Q: The target is acylphosphatase from Chloroflexota, with this sequence: MTPNSELAAVRAVVQGRVQGVFFRASVCWRARELALSGYVRNLPGGEAVEVRAEGERNRLEQLVNYLHKGPPAARVKRVETDWSGHTGEYTGFNIRY

The starting binder is a nanobody, numbered sequentially: QVQLVESGGGSVQAGGSLRLSCAASGRTSSISAMAWFRQAPGKERENVAVILLSGDGTYYAESVKGRFTISRDNAKNTVYLQMNSLKPEDTAVYYCAAITSEDYDFITPSGVSYWGQGTQVTVSS

Here is the predicted structure of the unmutated complex.
């Protein structure tokens, strides 16, 4: 057995101009490339997106780095993260409505 | 209400290049992203590349990264797929697709609002 990275979970809240700019679709694309599970959804108020992701810690960090950038039309002001233990409760990575 | 017309397909030897075009007409102001999908015989239609029309965001299937480039001509509502270093595995019908809402997942066919009729690409060894 050759673990490269500890399994983890992260919750991120991304604030800024992040709705109506394909933010959720681009996060799904990136998370699927990284073999992460979880979801992304718009939060009420029009200015925030919630991401919950699980997988290898180093890949989760790459996803969080992407969240600071987003697709070209996005303007990310802040990314707040909360790290926790892997639960294994998600299959795939999807937009949640 | 939106019509998509592909052109530029054909036959080419492995290692060669082709350039596909997709002209959009009708009520094109509703289009938020455009994409290319392809379907080989006996296989499911799969995403090849996506371009976001609100910026220069592009996304590629892993199998085509570094070989294919999606681009657009803003003035003419035309999207292109430059296909270099073609392989026999790239043989398929290529479909232009339009996506009209940022709510849709653009990787899957179910997120597509309008399809073109397709153009055949054949790559021989």
């Amino acid at each position: 057995m050759t673990p490269n990275s500890e399994l983890a979970a992260v919750r991120a809240v991304v604030q800024g101009r992040v709705q109506g700019v394909f933010f959720r679709a681009s996060v799904c694309w990136r998370a699927r490339e990284l073999a992460l599970s979880g979801y992304v959804r718009n939060l009420p108020g029009g200015e925030a997106v919630e991401v919950r992701a699980e997988g290898e810690r180093n890949r989760l960090e790459q996803l969080v780095n992407y969240l600071h950038k987003g697709p070209p039309a996005a303007r990310v002001k802040r990314v707040e993260t909360d790290w926790s233990g892997h639960t294994g409760e998600y299959t795939g990575f999807n937009i949640r409505y | 209400q939106v019509q998509l017309v592909e052109s530029g397909g054909g036959s080419v030897q492995a290692g060669g290049s082709l350039r596909l075009s997709c002209a959009a007409s009708g009520r094109t102001s509703s289009i938020s992203a455009m994409a290319w999908f392809r379907q080989a015989p006996g296989k499911e239609r799969e995403n090849v590349a996506v371009i976001l029309l609100s910026g220069d965001g592009t996304y590629y299937a892993e199998s085509v990264k570094g070989r294919f480039t999606i681009s657009r001509d803003n003035a003419k509502n035309t999207v292109y797929l430059q296909m270099n270093s073609l392989k026999p595995e790239d043989t398929a019908v290529y479909y232009c697709a339009a996506i009209t809402s940022e709510d849709y997942d653009f990787i899957t066919p179910s997120g597509v609002s309008y399809w073109g009729q397709g153009t055949q690409v054949t790559v021989s060894s």

A: All structures and binding changes here are computed, and none is confirmed by measurement.

Q: Does S54F, in the binder's CDR2, leave predicted binding unchanged?

A: No, it falls sharply. Ser54 only grazes target Ala73, and with phenylalanine there no reliable complex emerges. The ring may be too bulky for this spot.

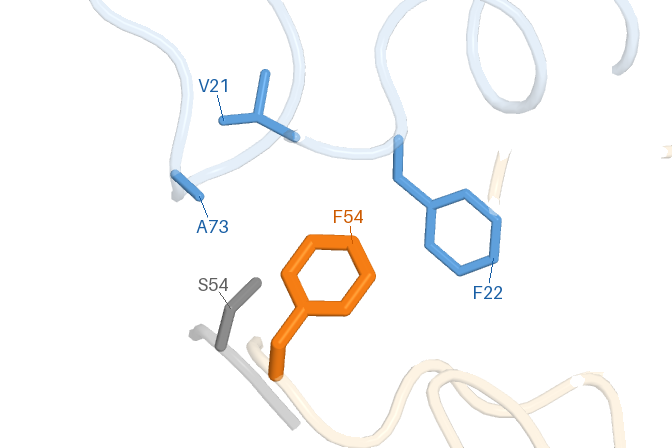
S54F near target Val21, Phe22 and Ala73, with the old side chain gray, the new one orange and target residues blue. Each close-up shows one of several predicted models, with close polar atoms joined by dashes; some don't hold up in repeat predictions, and the text doesn't count them.

Q: If the starting design acquires S54A+S101N+E102A+Y104A, which way would predicted binding move?

A: Upward, most likely. In CDR3, Glu102 lay against target Gly20, Val21 and Phe22. Ala102 gives up Val21 but forms a backbone-to-backbone hydrogen bond with Phe22, perhaps because a small side chain lets the loop approach. The other three positions touch the target only lightly, before and after. No single substitution can take the credit, and all four carry forward as the reference, the best design so far.

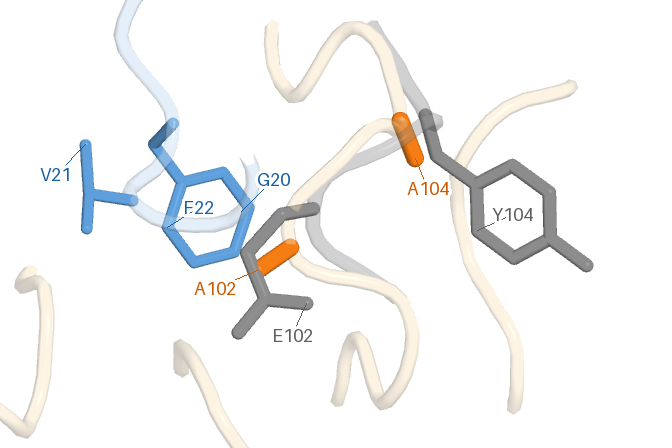
E102A and Y104A beside target Gly20, Val21 and Phe22.

Q: After L52H, in CDR2, is the binder predicted to bind more or less avidly?

A: Far less avidly, it seems. Leu52 rests against target Phe22, whereas the histidine variant has no dependable binding mode. A polar ring is probably a poor replacement in this hydrophobic contact.

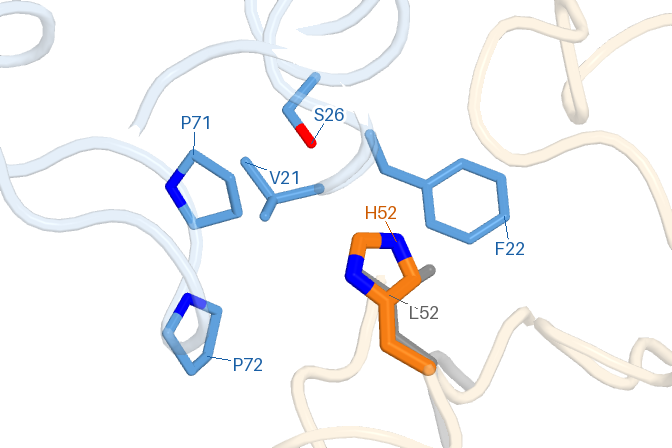
L52H among target Val21, Phe22, Ser26, Pro71 and Pro72.

Q: Is L52F+A54F+Y59F+I107L tolerated without loss of predicted affinity?

A: No, much is lost. Binder Phe52 keeps target Phe22 and adds Pro72, while positions 59 and 107 keep their partners. Phe54 loses alanine's light touch on target Pro72 and Ala73. It is a suspect, given S54F, but is not isolated here.

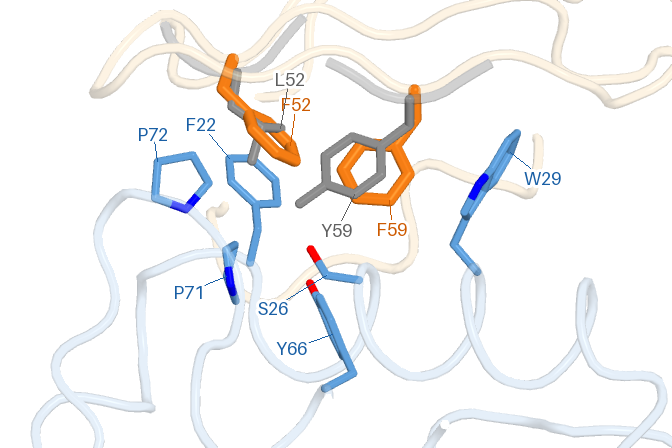
Y59F and L52F with target Phe22, Ser26, Trp29, Tyr66, Pro71 and Pro72.

Q: Does S32H+Y59Q+F106Y+I107K leave modelled binding unchanged?

A: No, it drops steeply. Binder His32 still meets target Phe22, and Tyr106 gains a hydrogen bond to target Ser26. However, Gln59 loses tyrosine's contact with that serine, and Lys107 puts a positive charge near target Arg32. Either could contribute.

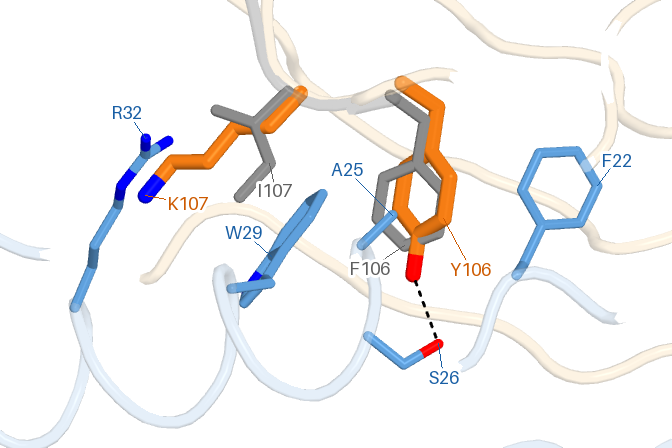
F106Y and I107K facing target Phe22, Ala25, Ser26, Trp29 and Arg32.

Q: If the reference acquires S32N, in CDR1, which way would predicted binding move?

A: Probably nowhere. Asparagine sits against target Phe22 as serine did. Binder Tyr59 and Tyr60 gain hydrogen bonds to target Ser26 and Trp29, with no evident net benefit, so the reference keeps serine.

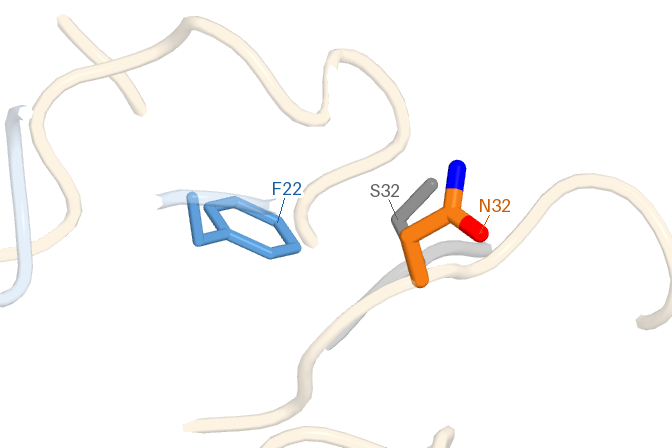
S32N next to target Phe22.

Q: After L52V, is binding expected to be more or less avid?

A: Less avid, it seems. Valine still reaches target Phe22, but being shorter and branched closer to the backbone, it may fit the ring less snugly than leucine. Hydrophobicity alone appears insufficient.

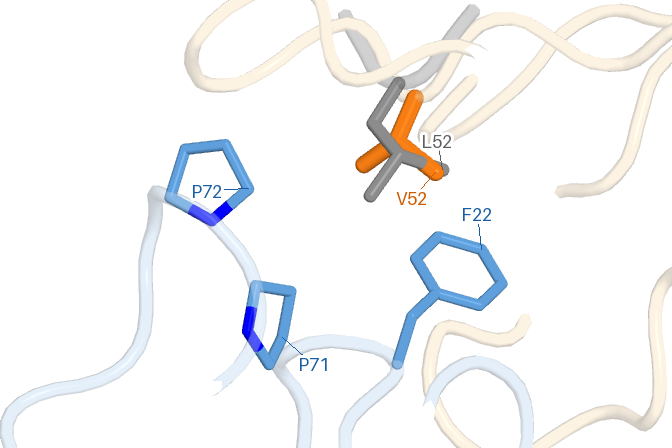
L52V near target Phe22, Pro71 and Pro72.

Q: Is S32K tolerated without loss of computed affinity?

A: Yes, and it even improves. Like serine, Lys32 contacts target Phe22, and binder Ile107 regains an earlier contact with target Arg32. No new salt bridge appears. Lysine's long carbon chain may cover the ring better than serine or asparagine can. This variant becomes the reference.

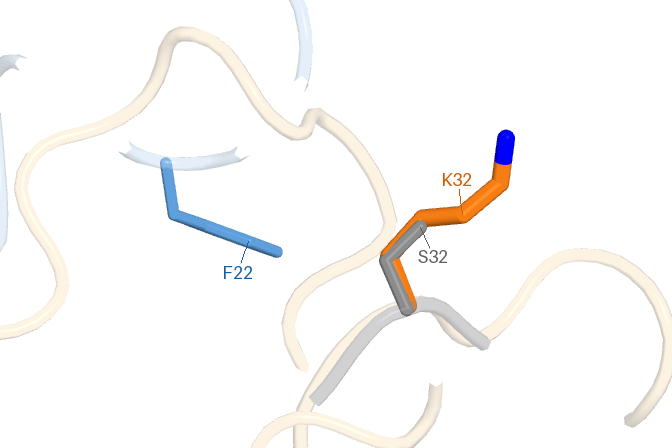
S32K beside target Phe22.

Q: Does F106A, in CDR3, leave predicted binding unchanged?

A: No, it goes down. Phe106 spans target Phe22 and the helix residues Ala25, Ser26 and Trp29, whereas alanine merely brushes the first two. That likely leaves a gap between the target's aromatic rings.

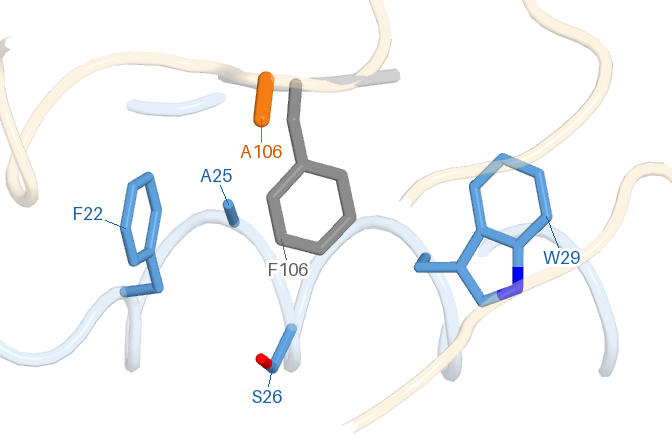
F106A with target Phe22, Ala25, Ser26 and Trp29.

Q: If the reference acquires K32P+L52Y+D105N+F106Y, which way would modelled binding move?

A: Steeply downward, most likely. Neutral Asn105 loses aspartate's salt bridge to target Arg32, and Tyr106 loses contact with target Ser26. Binder Pro32 and Tyr52 both keep target Phe22, with Tyr52 also reaching Pro71 and Pro72. The missing charge pair is plausibly one cause, though the substitutions cannot be separated.

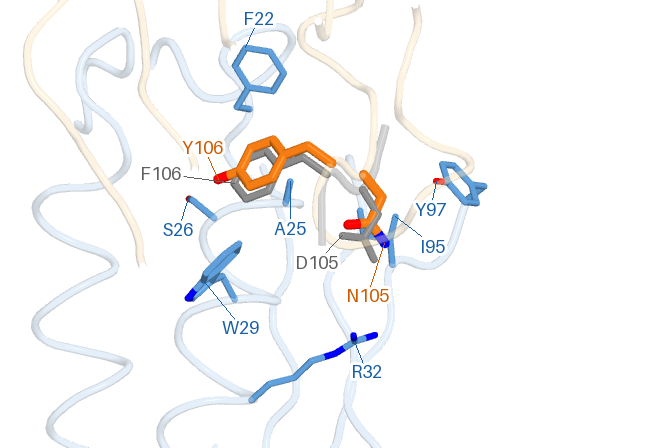
F106Y and D105N with target Phe22, Ala25, Ser26, Trp29, Arg32, Ile95 and Tyr97.

Q: After Y59V, in CDR2, is the binder predicted to bind more or less avidly?

A: Less avidly, it seems. Tyr59 lies across target Ser26 and Trp29, but valine retains only Trp29. It probably lacks the reach and flat surface to cover both.

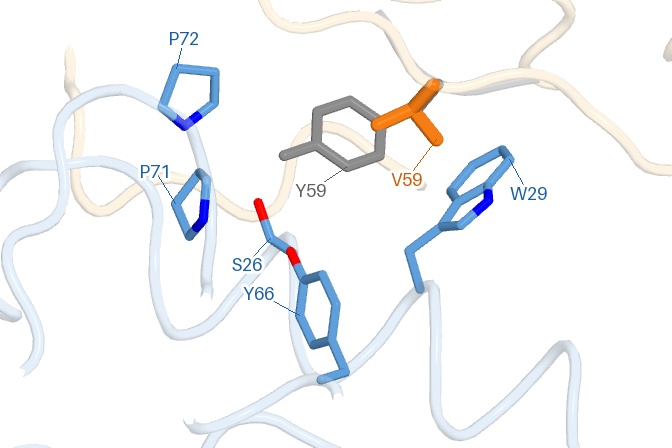
Y59V near target Ser26, Trp29, Tyr66, Pro71 and Pro72.

Q: Is K32V+L52P+N101S+A102E tolerated without loss of predicted affinity?

A: No, the loss is large, and no credible complex is found. All four original residues touch target Phe22, Asn101 only lightly, and Ala102 hydrogen-bonds to its backbone. Changing so much around one ring may undo the site, with proline possibly distorting CDR2 as well.

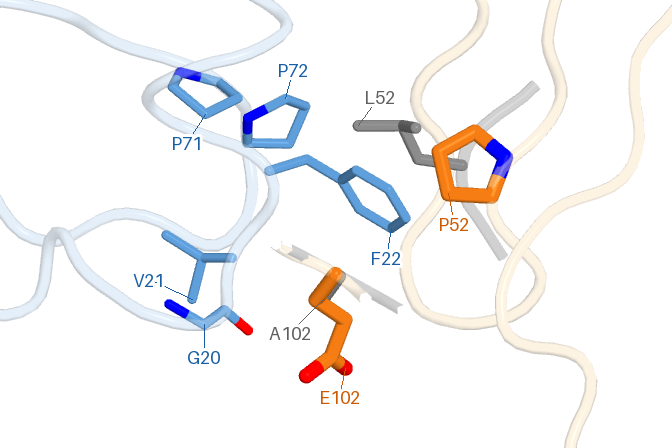
A102E and L52P around target Gly20, Val21, Phe22, Pro71 and Pro72.

Q: Does D105W, in CDR3, leave computed binding unchanged?

A: No, it declines. Tryptophan keeps aspartate's contact with target Ile95 and adds Ala25, Cys28 and Trp29, but forfeits the salt bridge to Arg32. The charge pair appears to be worth more than the extra hydrophobic surface.

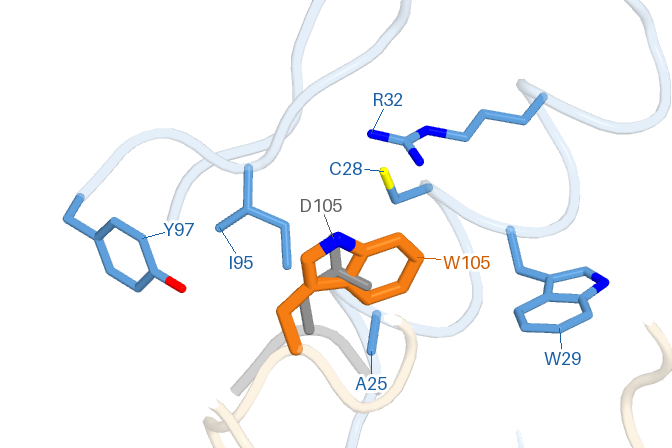
D105W with target Ala25, Cys28, Trp29, Arg32, Ile95 and Tyr97.

Q: If the reference acquires G57W, in CDR2, which way would predicted binding move?

A: Downward, most likely. Glycine scarcely reaches target Pro72, while tryptophan sits against it, so the contacts do not explain the decline. The loop may need glycine's backbone freedom.

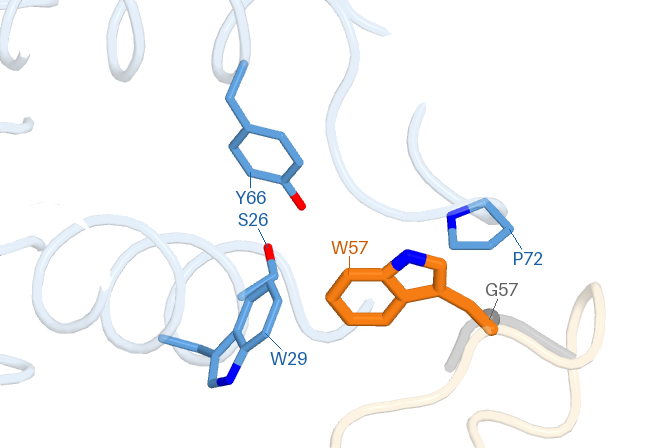
G57W near target Ser26, Trp29, Tyr66 and Pro72.

Q: After I107A, in CDR3, is binding expected to be more or less avid?

A: Much more avid, it seems. Isoleucine presses on target Cys28, Trp29 and Arg32, and alanine keeps only Trp29. Lost contacts alone cannot explain a gain, but the larger side chain may have crowded the helix. That would fit the leucine and lysine variants, though both had other substitutions. This variant becomes the reference.

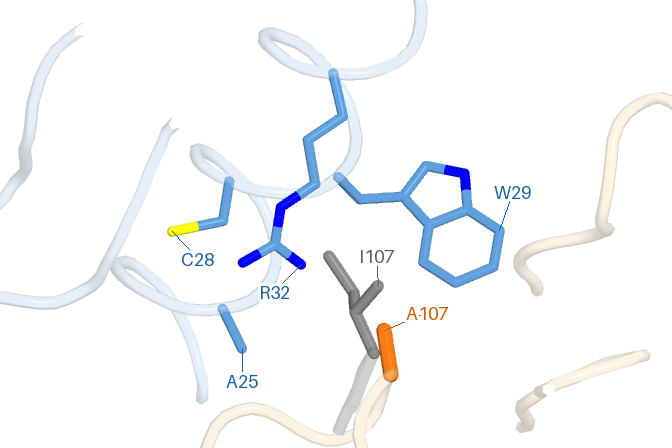
I107A facing target Ala25, Cys28, Trp29 and Arg32.

Q: Is L52D+Y59E+A102P+F106V tolerated without loss of modelled affinity?

A: No, it falls heavily, and no trustworthy binding mode remains. Acids replace Leu52 and Tyr59, which covered target Phe22, Ser26 and Trp29. Valine shrinks the binder's Phe106, and proline constrains CDR3 where Ala102 met target Gly20 and Phe22. Any of these could be responsible.

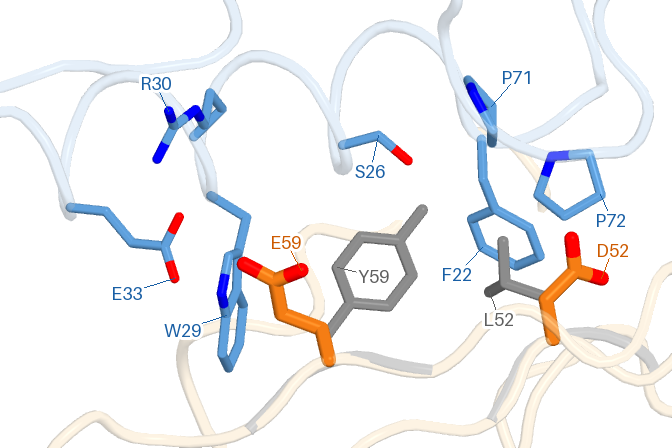
Y59E and L52D, laid onto the reference's pose, with target Phe22, Ser26, Trp29, Arg30, Glu33, Pro71 and Pro72.

Q: Which design is best overall?

A: The one carrying S32K+S54A+S101N+E102A+Y104A+I107A. It is predicted to bind far better than the start, with a confidently modelled interface.

Its sequence is: QVQLVESGGGSVQAGGSLRLSCAASGRTSSIKAMAWFRQAPGKERENVAVILLAGDGTYYAESVKGRFTISRDNAKNTVYLQMNSLKPEDTAVYYCAAITNADADFATPSGVSYWGQGTQVTVSS

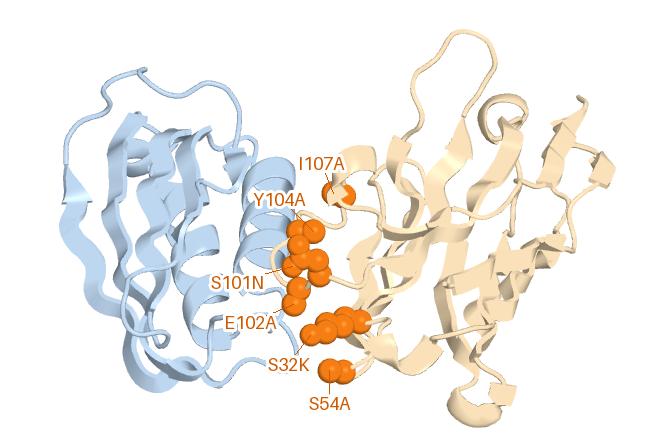
The whole final complex, with the target pale blue, the binder pale orange and side chains that differ from the start as orange spheres.

Q: What does this target want from a binder?

A: The predictions favor close cover of its two exposed aromatic rings. Target Phe22 is surrounded by binder Lys32, Ala33, Leu52, Ile99, Ala102 and Phe106. Target Trp29 is met by binder Asn47, Tyr59, Phe106 and Ala107, with Tyr59 also hydrogen-bonding to target Ser26. The preferred side chains are leucine at 52, aromatics at 59 and 106, lysine at 32 and alanine at 107. Alanine at 102 is supported only as part of a group.

Charge pairs flank this core: binder Asp103 with target Arg24, Asp105 with Arg32, and Lys65 with Glu33. Of these, only Asp105 is varied, and the predictions favor keeping it.

They disfavor bulky rings at binder positions 54 and 57, replacing Leu52, shrinking 59 or 106, and trading the charge at 105 for hydrophobic bulk. Added contacts are no guarantee here, since the clearest predicted gain comes from making a side chain smaller.